# Design review: a 70-residue minibinder against a 3-keto-disaccharide hydrolase domain-containing protein

The target is a 3-keto-disaccharide hydrolase domain-containing protein, and the sequence used may be only one domain of it.

Target sequence: MTVTAGGGDIVSREQFNDFLLHLEFMTPDMPDATGQAKGNSGVFPQGRYEIQVLDSYGIDVPGMGDCGAIYNQFASLVNACKPPLEWQTYDAIFRAARVGESGEIEENARVTVLQNGIVIQNNVQMLGATGGATDEGAAEPGPLRLQDHGNPVKYRNIWLYRFR

Starting binder sequence: MRYFDFFKIANGLVFNDDDDDEFDDDELDEIVDDIFEDLEDANIPFSNEDTRNTLKALLSEYIERFREEN

Here is the predicted structure of the unmutated complex.
Amino acid sequence: MTVTAGGGDIVSREQFNDFLLHLEFMTPDMPDATGQAKGNSGVFPQGRYEIQVLDSYGIDVPGMGDCGAIYNQFASLVNACKPPLEWQTYDAIFRAARVGESGEIEENARVTVLQNGIVIQNNVQMLGATGGATDEGAAEPGPLRLQDHGNPVKYRNIWLYRFR
Amino acid sequence: MRYFDFFKIANGLVFNDDDDDEFDDDELDEIVDDIFEDLEDANIPFSNEDTRNTLKALLSEYIERFREEN
Repeated sequence: MTVTAGGGDIVSREQFNDFLLHLEFMTPDMPDATGQAKGNSGVFPQGRYEIQVLDSYGIDVPGMGDCGAIYNQFASLVNACKPPLEWQTYDAIFRAARVGESGEIEENARVTVLQNGIVIQNNVQMLGATGGATDEGAAEPGPLRLQDHGNPVKYRNIWLYRFR
Repeated sequence: MRYFDFFKIANGLVFNDDDDDEFDDDELDEIVDDIFEDLEDANIPFSNEDTRNTLKALLSEYIERFREEN
């Protein structure tokens, strides 16, 4: 499965709250691109929270926009990236936000992310929806979304275990 | 926008927000083992044994999240 530039995001028909996710991604070879123009995509639990996909191979200190970041909220603990044209894994444990009877958020959503088997996000409490979110809902289930950001990132072996 | 269906979705334990009961270590291990057994029964591949073991440890932390205070 390949994200096609201008083809739009790829979105699951099923919707989820709490889950274990596995996927594999491959960034394209873009030797003339830099920064956010280089192998950019994103994995969005519930369409609300971005786990960044980027060619960040070789970055010493990952920032909040680098691969594996919770976009603009939490940088990856380490740079676990492989080079472009190599298959990489994300394994994620996602817990949706908890909302009380009045509709107020009682607990923000949490995520753990492994990149290539290395913990890069450890049960972080996210600050709310990231930029580019489908919506800012909290109580409702949401799909898995794979972002079209103009770069042909490939995905394969996408599977999910639902907790609820 | 393009839609896809997951090739493999497993369904397992339901975590209730209202559950007051704590799980002891044996119960947590059994829950985690049941999750991975369900994944194997669904023929869902894992990348390697080290990743699986790391995920089992981290899933225990999620199941226990309300047992520990900051």

Every structure and ranking below was computed by a structure prediction model, and none has been checked by experiment.

## The site

In the starting model, the binder met the target in two places. Its N-terminal loop and first strand (residues 1 to 15) ran along the target's own N-terminal segment, near V11, R13 and F16, and paired with the target strand from I158 to F163. Its two helices covered W159 and Y161, then a patch formed by D91, I93, R95, T112 and L114. The site therefore mixes greasy and aromatic surface with arginines and open backbone. Each trial swapped residues in the best design so far, the incumbent.

## The first strand and the loop before it

Trial 1 combined K8V, I9D and V14Y. In the incumbent, K8 paired through its backbone with target L160, I9 packed against target E14 and F16, and V14 only grazed target F163. The trio underperformed in silico, so the starting design stayed the incumbent. The model did not settle on a placement for this variant, so its new contacts cannot be read. One plausible cost is I9D, which put a charge where a greasy side chain had met F16.

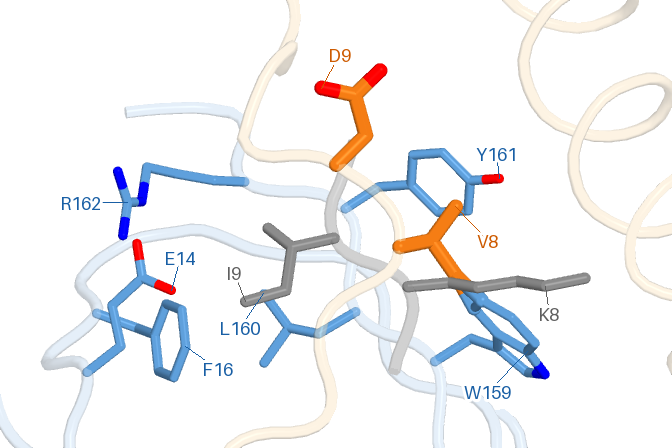
K8V and I9D near target E14, F16, W159, L160, Y161 and R162, with the old side chains gray, the new ones orange and the target blue. Dashes in these pictures mark polar contacts in a single prediction; the text goes by what most predictions agree on, which may be fewer bonds.

Trial 2 combined R2D, I35L and F46M. R2 bonded through its side chain to the backbone of target T2, packed on target I10 and paired backbone to backbone with target D9 and V11. I35 packed on target Y161, and F46 on target W159. This set also underperformed in silico and was dropped. Again no reliable placement emerged. R2D reversed the charge at a position that had used its side chain for hydrogen bonding, which may have hurt.

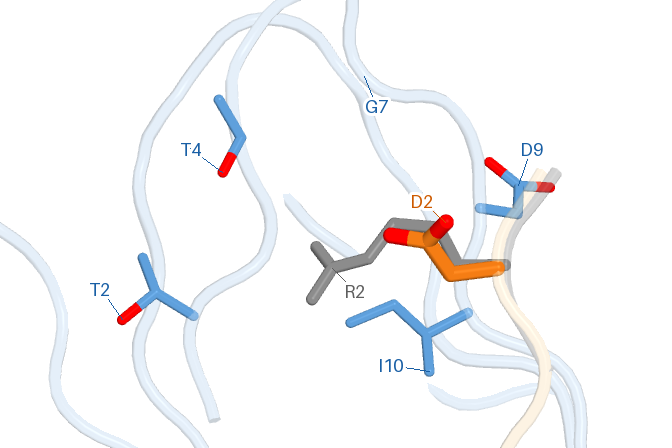
R2D near target T2, T4, G7, D9 and I10.

Trial 3 combined F4Y and K8I. F4 packed on target M1, I10, V11, S12 and I158 and paired through its backbone with V11 and R13, while K8 offered only its backbone bond to L160. The pair outperformed the incumbent in silico by a wide margin, and both swaps were carried forward. Y4 kept its backbone pairing and packed on target M1, V3 and I10. I8 took over the packing on E14 and F16 that I9 had provided, and R2 gained side-chain bonds to the backbone of G7 and G8. A greasy side chain probably suits F16 better than lysine did, though the trial cannot separate the two swaps.

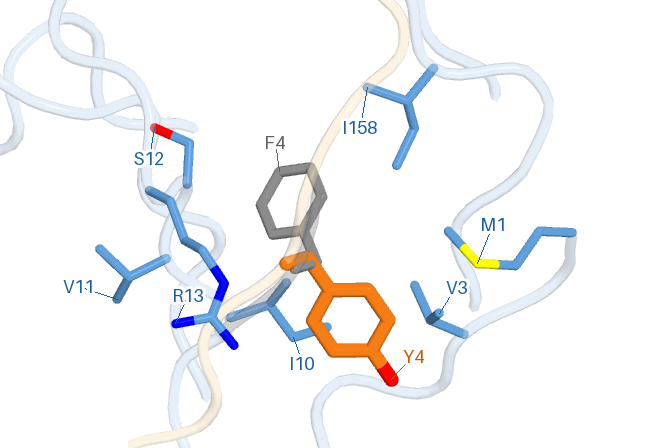
F4Y near target M1, V3, I10, V11, S12, R13 and I158.

## The N-terminal arm

Trial 4 combined Y4E, D38E and R65I. Y4 had the contacts just described, D38 hydrogen-bonded to target Y161, and R65 sat near target R110, a like charge. In silico, the variant underperformed the incumbent, which was kept. E4 held its backbone pairing but packed only on I10, E38 behaved as D38 had, and I65 packed on target R95. A charged glutamate is probably a poor replacement for a ring beside M1 and V3.

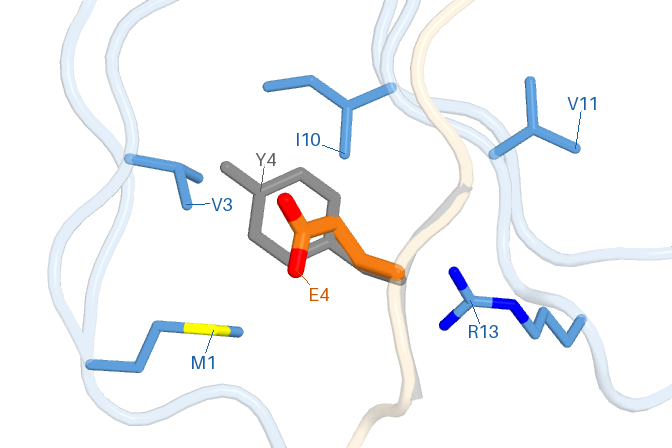
Y4E near target M1, V3, I10, V11 and R13.

Trial 5 combined Y3V, I9M and N11I. Y3 packed on target V11 and R13. I9 now packed on W159 and Y161 and paired with L160 through its backbone, and N11 hydrogen-bonded to target R162. The incumbent held, as this variant underperformed it in silico by a large margin. The model found no dependable placement. Valine is smaller than tyrosine and isoleucine cannot make asparagine's hydrogen bond, so either loss may have contributed.

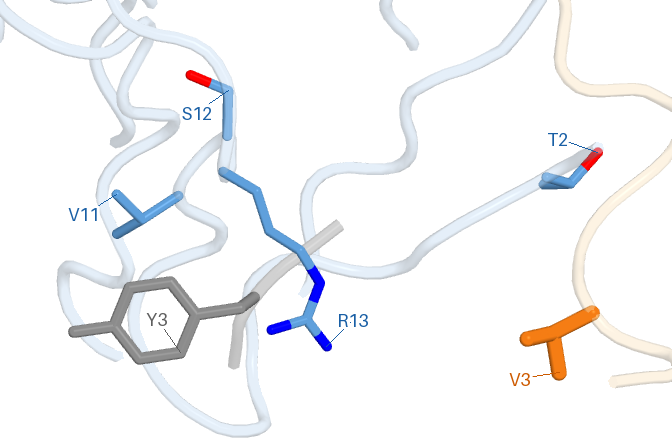
Y3V, with the variant laid onto the earlier design's pose, near target T2, V11, S12 and R13.

Trial 6 combined M1E, F6K and F7Y. M1 packed on target V11, F6 on I10, S12, L144 and I158, and F7 on W159, with a backbone bond to L160. Here too the variant underperformed in silico by a large margin, and nothing was carried forward. Its placement was too uncertain to compare contacts. Two of the swaps put charge against mostly greasy surface, a likely penalty.

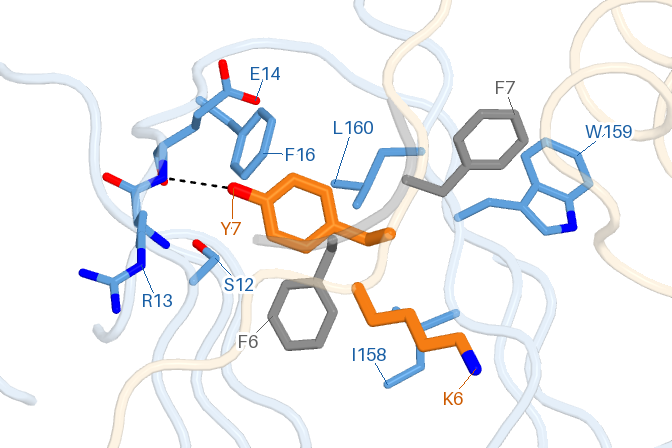
F7Y and F6K near target S12, R13, E14, F16, I158, W159 and L160.

## The strand's exit and position 2

Trial 7 combined N11S, D50R and T51L. N11 hydrogen-bonded to target R162, D50 had no lasting contact, and T51 packed on target G117. The set outperformed the incumbent in silico, and all three swaps were carried forward. S11 hydrogen-bonded to target Y161, packed on Y161 and F163, and paired with R162 through its backbone. L51 made only slight contact with H22, D91 and W159, and R50 ended near K82, a like charge. Serine, small but still polar, may fit better beside the two aromatics, but its share of the gain is unknown.

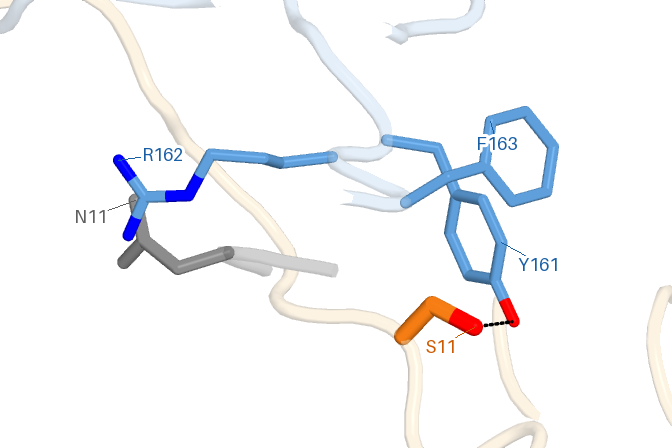
N11S, with the old binder laid onto the new pose, near target Y161, R162 and F163.

Trial 8 combined R2I, I8L and E61D. R2 now bonded through its side chain to the backbone of target T4, G7 and G8, besides packing on G7 and I10 and pairing with D9 and V11. I8 packed on E14, F16 and R162, and E61 hydrogen-bonded to T112. Against the incumbent, which remained in place, the variant underperformed in silico by a wide margin. I2 kept only the backbone pairing, L8 lost E14 but gained L160, and D61 just grazed T112. Isoleucine's side chain cannot hydrogen-bond, which probably left that open backbone unsatisfied.

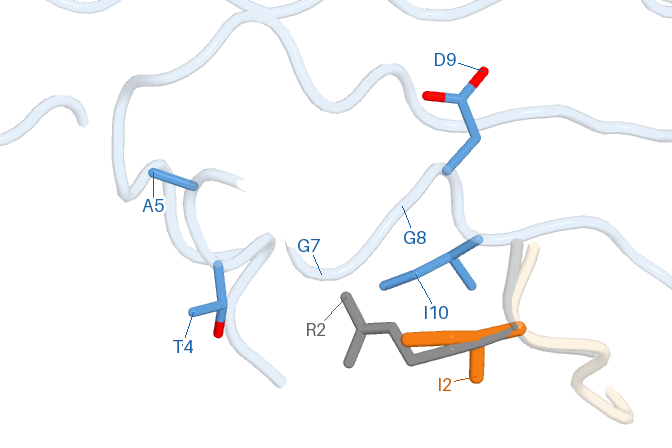
R2I near target T4, A5, G7, G8, D9 and I10.

Trial 9 combined R2K, P45D and L51T. R2 was as in trial 8, P45 lightly touched target N157, and L51 made its slight contacts with H22, D91 and W159. These swaps left the design far behind: it underperformed in silico, and the incumbent stood. K2 kept the backbone pairing and the packing on G7 but lost all the side-chain bonds. D45 touched nothing steadily, and T51 packed on G117. Positive charge alone apparently does not replace arginine's greater capacity for hydrogen bonding.

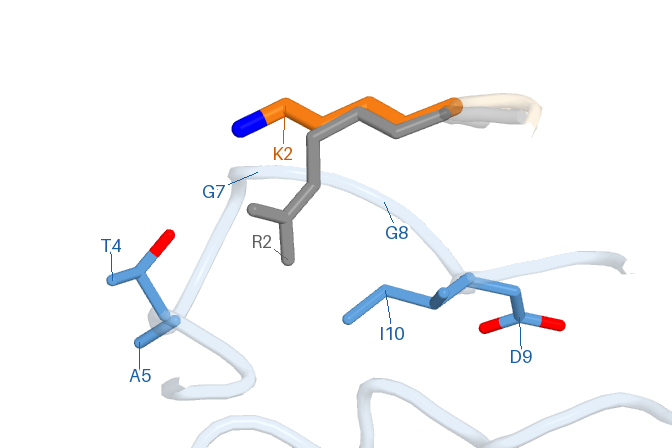
R2K near target T4, A5, G7, G8, D9 and I10.

## The second helix and its partners

Trial 10 made one swap, F66V. F66 had no lasting contact with the target. The variant outperformed the incumbent in silico, and F66V was carried forward. V66 only brushed target R98, while Y62 and R65 newly packed on target R95. These contacts explain the gain only in part; a smaller side chain may simply waste less greasy surface here.

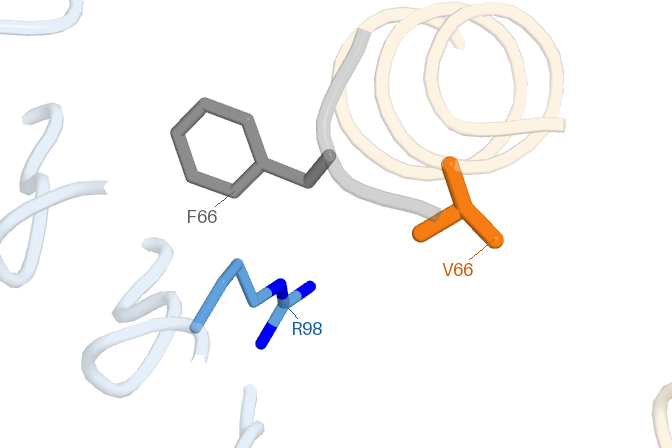
F66V, with the old binder laid onto the new pose, near target R98.

Trial 11 combined F7K, I9V and E61L. F7 packed on W159 and paired with L160, I9 packed on Y161 and paired with L160 and R162, and E61 hydrogen-bonded to T112. The result underperformed in silico, leaving the incumbent unchanged. K7 and V9 kept the same listed contacts, while L61 left T112 for N123. Leucine's inability to hydrogen-bond is the clearest candidate cause.

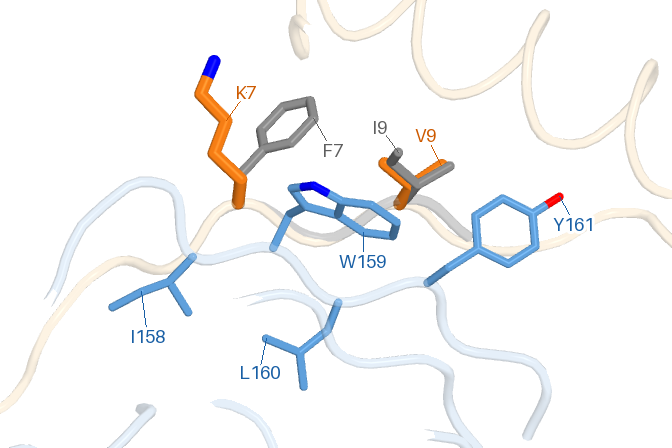
I9V and F7K near target I158, W159, L160 and Y161.

Trial 12 combined D5P and V66F. D5 formed a salt bridge with target R13, and V66 brushed R98. Large losses followed in the predicted ranking: the variant underperformed in silico and was not kept. P5 had no steady contact, F66 only skimmed R98 and R164, and I8 lost R162. Proline has no charge to offer R13, though restoring the bulky F66 may matter as much.

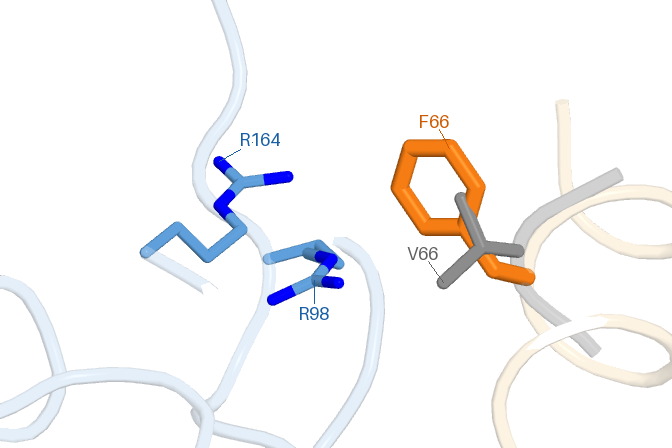
V66F near target R98 and R164.

Trial 13 combined L51I and E69A. L51 made its slight contacts, and E69 formed salt bridges with target R95 and R98 despite lying near E107, a like charge. The pair underperformed the incumbent in silico, so neither swap was kept. I51 packed on H22, but A69 touched nothing steadily. Losing the negative charge between two arginines is the likelier cost.

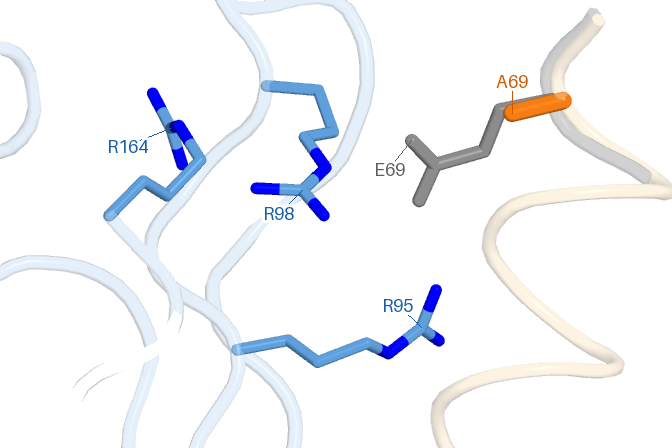
E69A near target R95, R98 and R164.

## The loop, the strand and the helix together

Trial 14 combined R2N, F7K and T54R. R2 and F7 had the contacts already described, and T54 packed on target D91 and L114. Once more the incumbent stayed, since the variant underperformed in silico. N2 bonded to the backbone of G7, G8 and D9 but lost T4 and the packing on I10. K7 kept its contacts, and R54 packed on L114 and V119 and bonded to the backbone of G117. Asparagine's shorter side chain may reach too little, even though it can still hydrogen-bond.

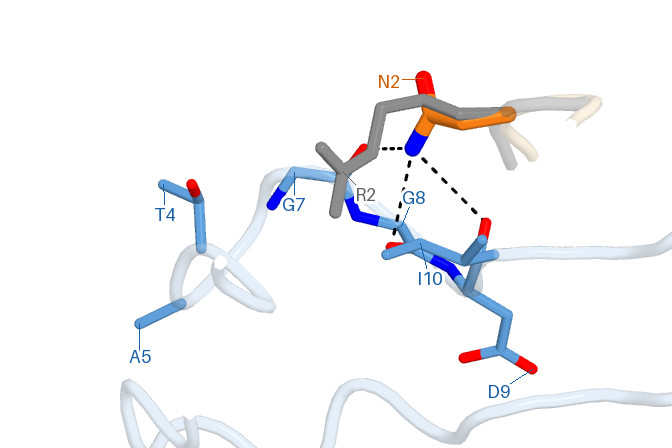
R2N near target T4, A5, G7, G8, D9 and I10.

Trial 15 combined D5P, A10E and D24T. D5 bridged to R13, A10 barely met R162, and D24 had no steady contact. The variant performed about on a par with the incumbent in silico, and the incumbent was retained. P5 lost the bridge to R13, E10 formed one with R162, and T24 remained without contact. The new charge pair may have offset the lost one.

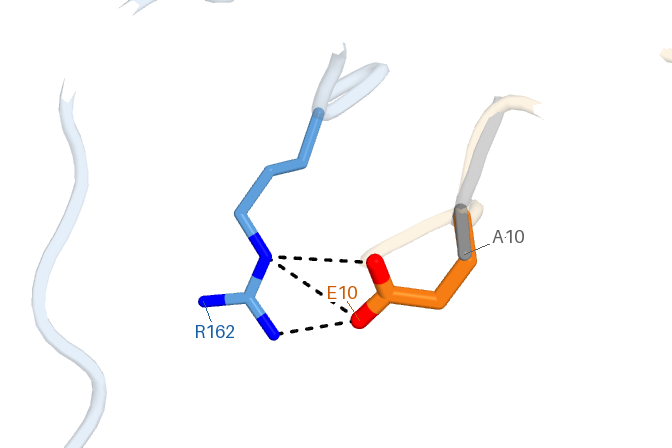
A10E near target R162.

Trial 16 combined D5P and N43G. D5 again held R13, while N43 had no steady contact. By a wide margin, the variant underperformed in silico, and the incumbent was kept. Neither P5 nor G43 touched the target steadily, and I8, S11 and I35 lost contacts with R162, F163 and W159 respectively. Glycine's flexibility may have disturbed the loop, but the contacts cannot separate that from the loss of D5.

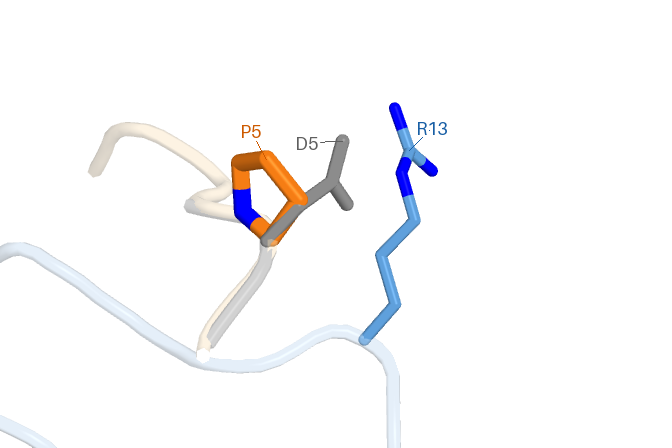
D5P near target R13.

## The resulting interface

The overall best was the design from trial 10, which carries F4Y, K8I, N11S, D50R, T51L and F66V. It far outperformed the starting design in silico, with a confidently modelled interface.

Final binder sequence: MRYYDFFIIASGLVFNDDDDDEFDDDELDEIVDDIFEDLEDANIPFSNERLRNTLKALLSEYIERVREEN

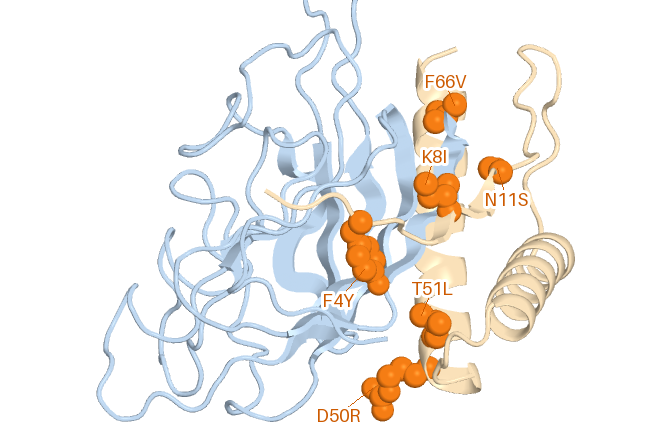
The whole final complex, with the target pale blue, the binder pale orange and the side chains that differ from the start shown as orange spheres.

## What this target wants from a binder

The predictions favor arginine at binder position 2, where its side chain can bond to the open backbone of target T4, G7 and G8. Aspartate, isoleucine, lysine and asparagine all ranked lower there, though always alongside other swaps. They also favor tyrosine at 4, and aromatic residues at 6 and 7 against the greasy surface around L144, I158 and W159. Isoleucine is favored at 8, beside F16, and at 9, beside Y161. Small, polar serine is the best choice seen at 11.

On the second helix, the predictions favor glutamate at 61 for T112 and at 69 for R95 and R98. At 66, valine beat phenylalanine in the only swap tested alone, so that is the firmest single lesson. Aspartate at 5 pairs well with R13, but its value is less certain: D5P ranked far lower in two combinations and level in a third, which also added a glutamate facing R162.

What to avoid, on this evidence, is charge against the greasy N-terminal surface, loss of the acidic partners to the target's arginines, and bulky greasy side chains at the edge with little to pack against. Most swaps were tested in groups, so trying them singly would be the most useful next step.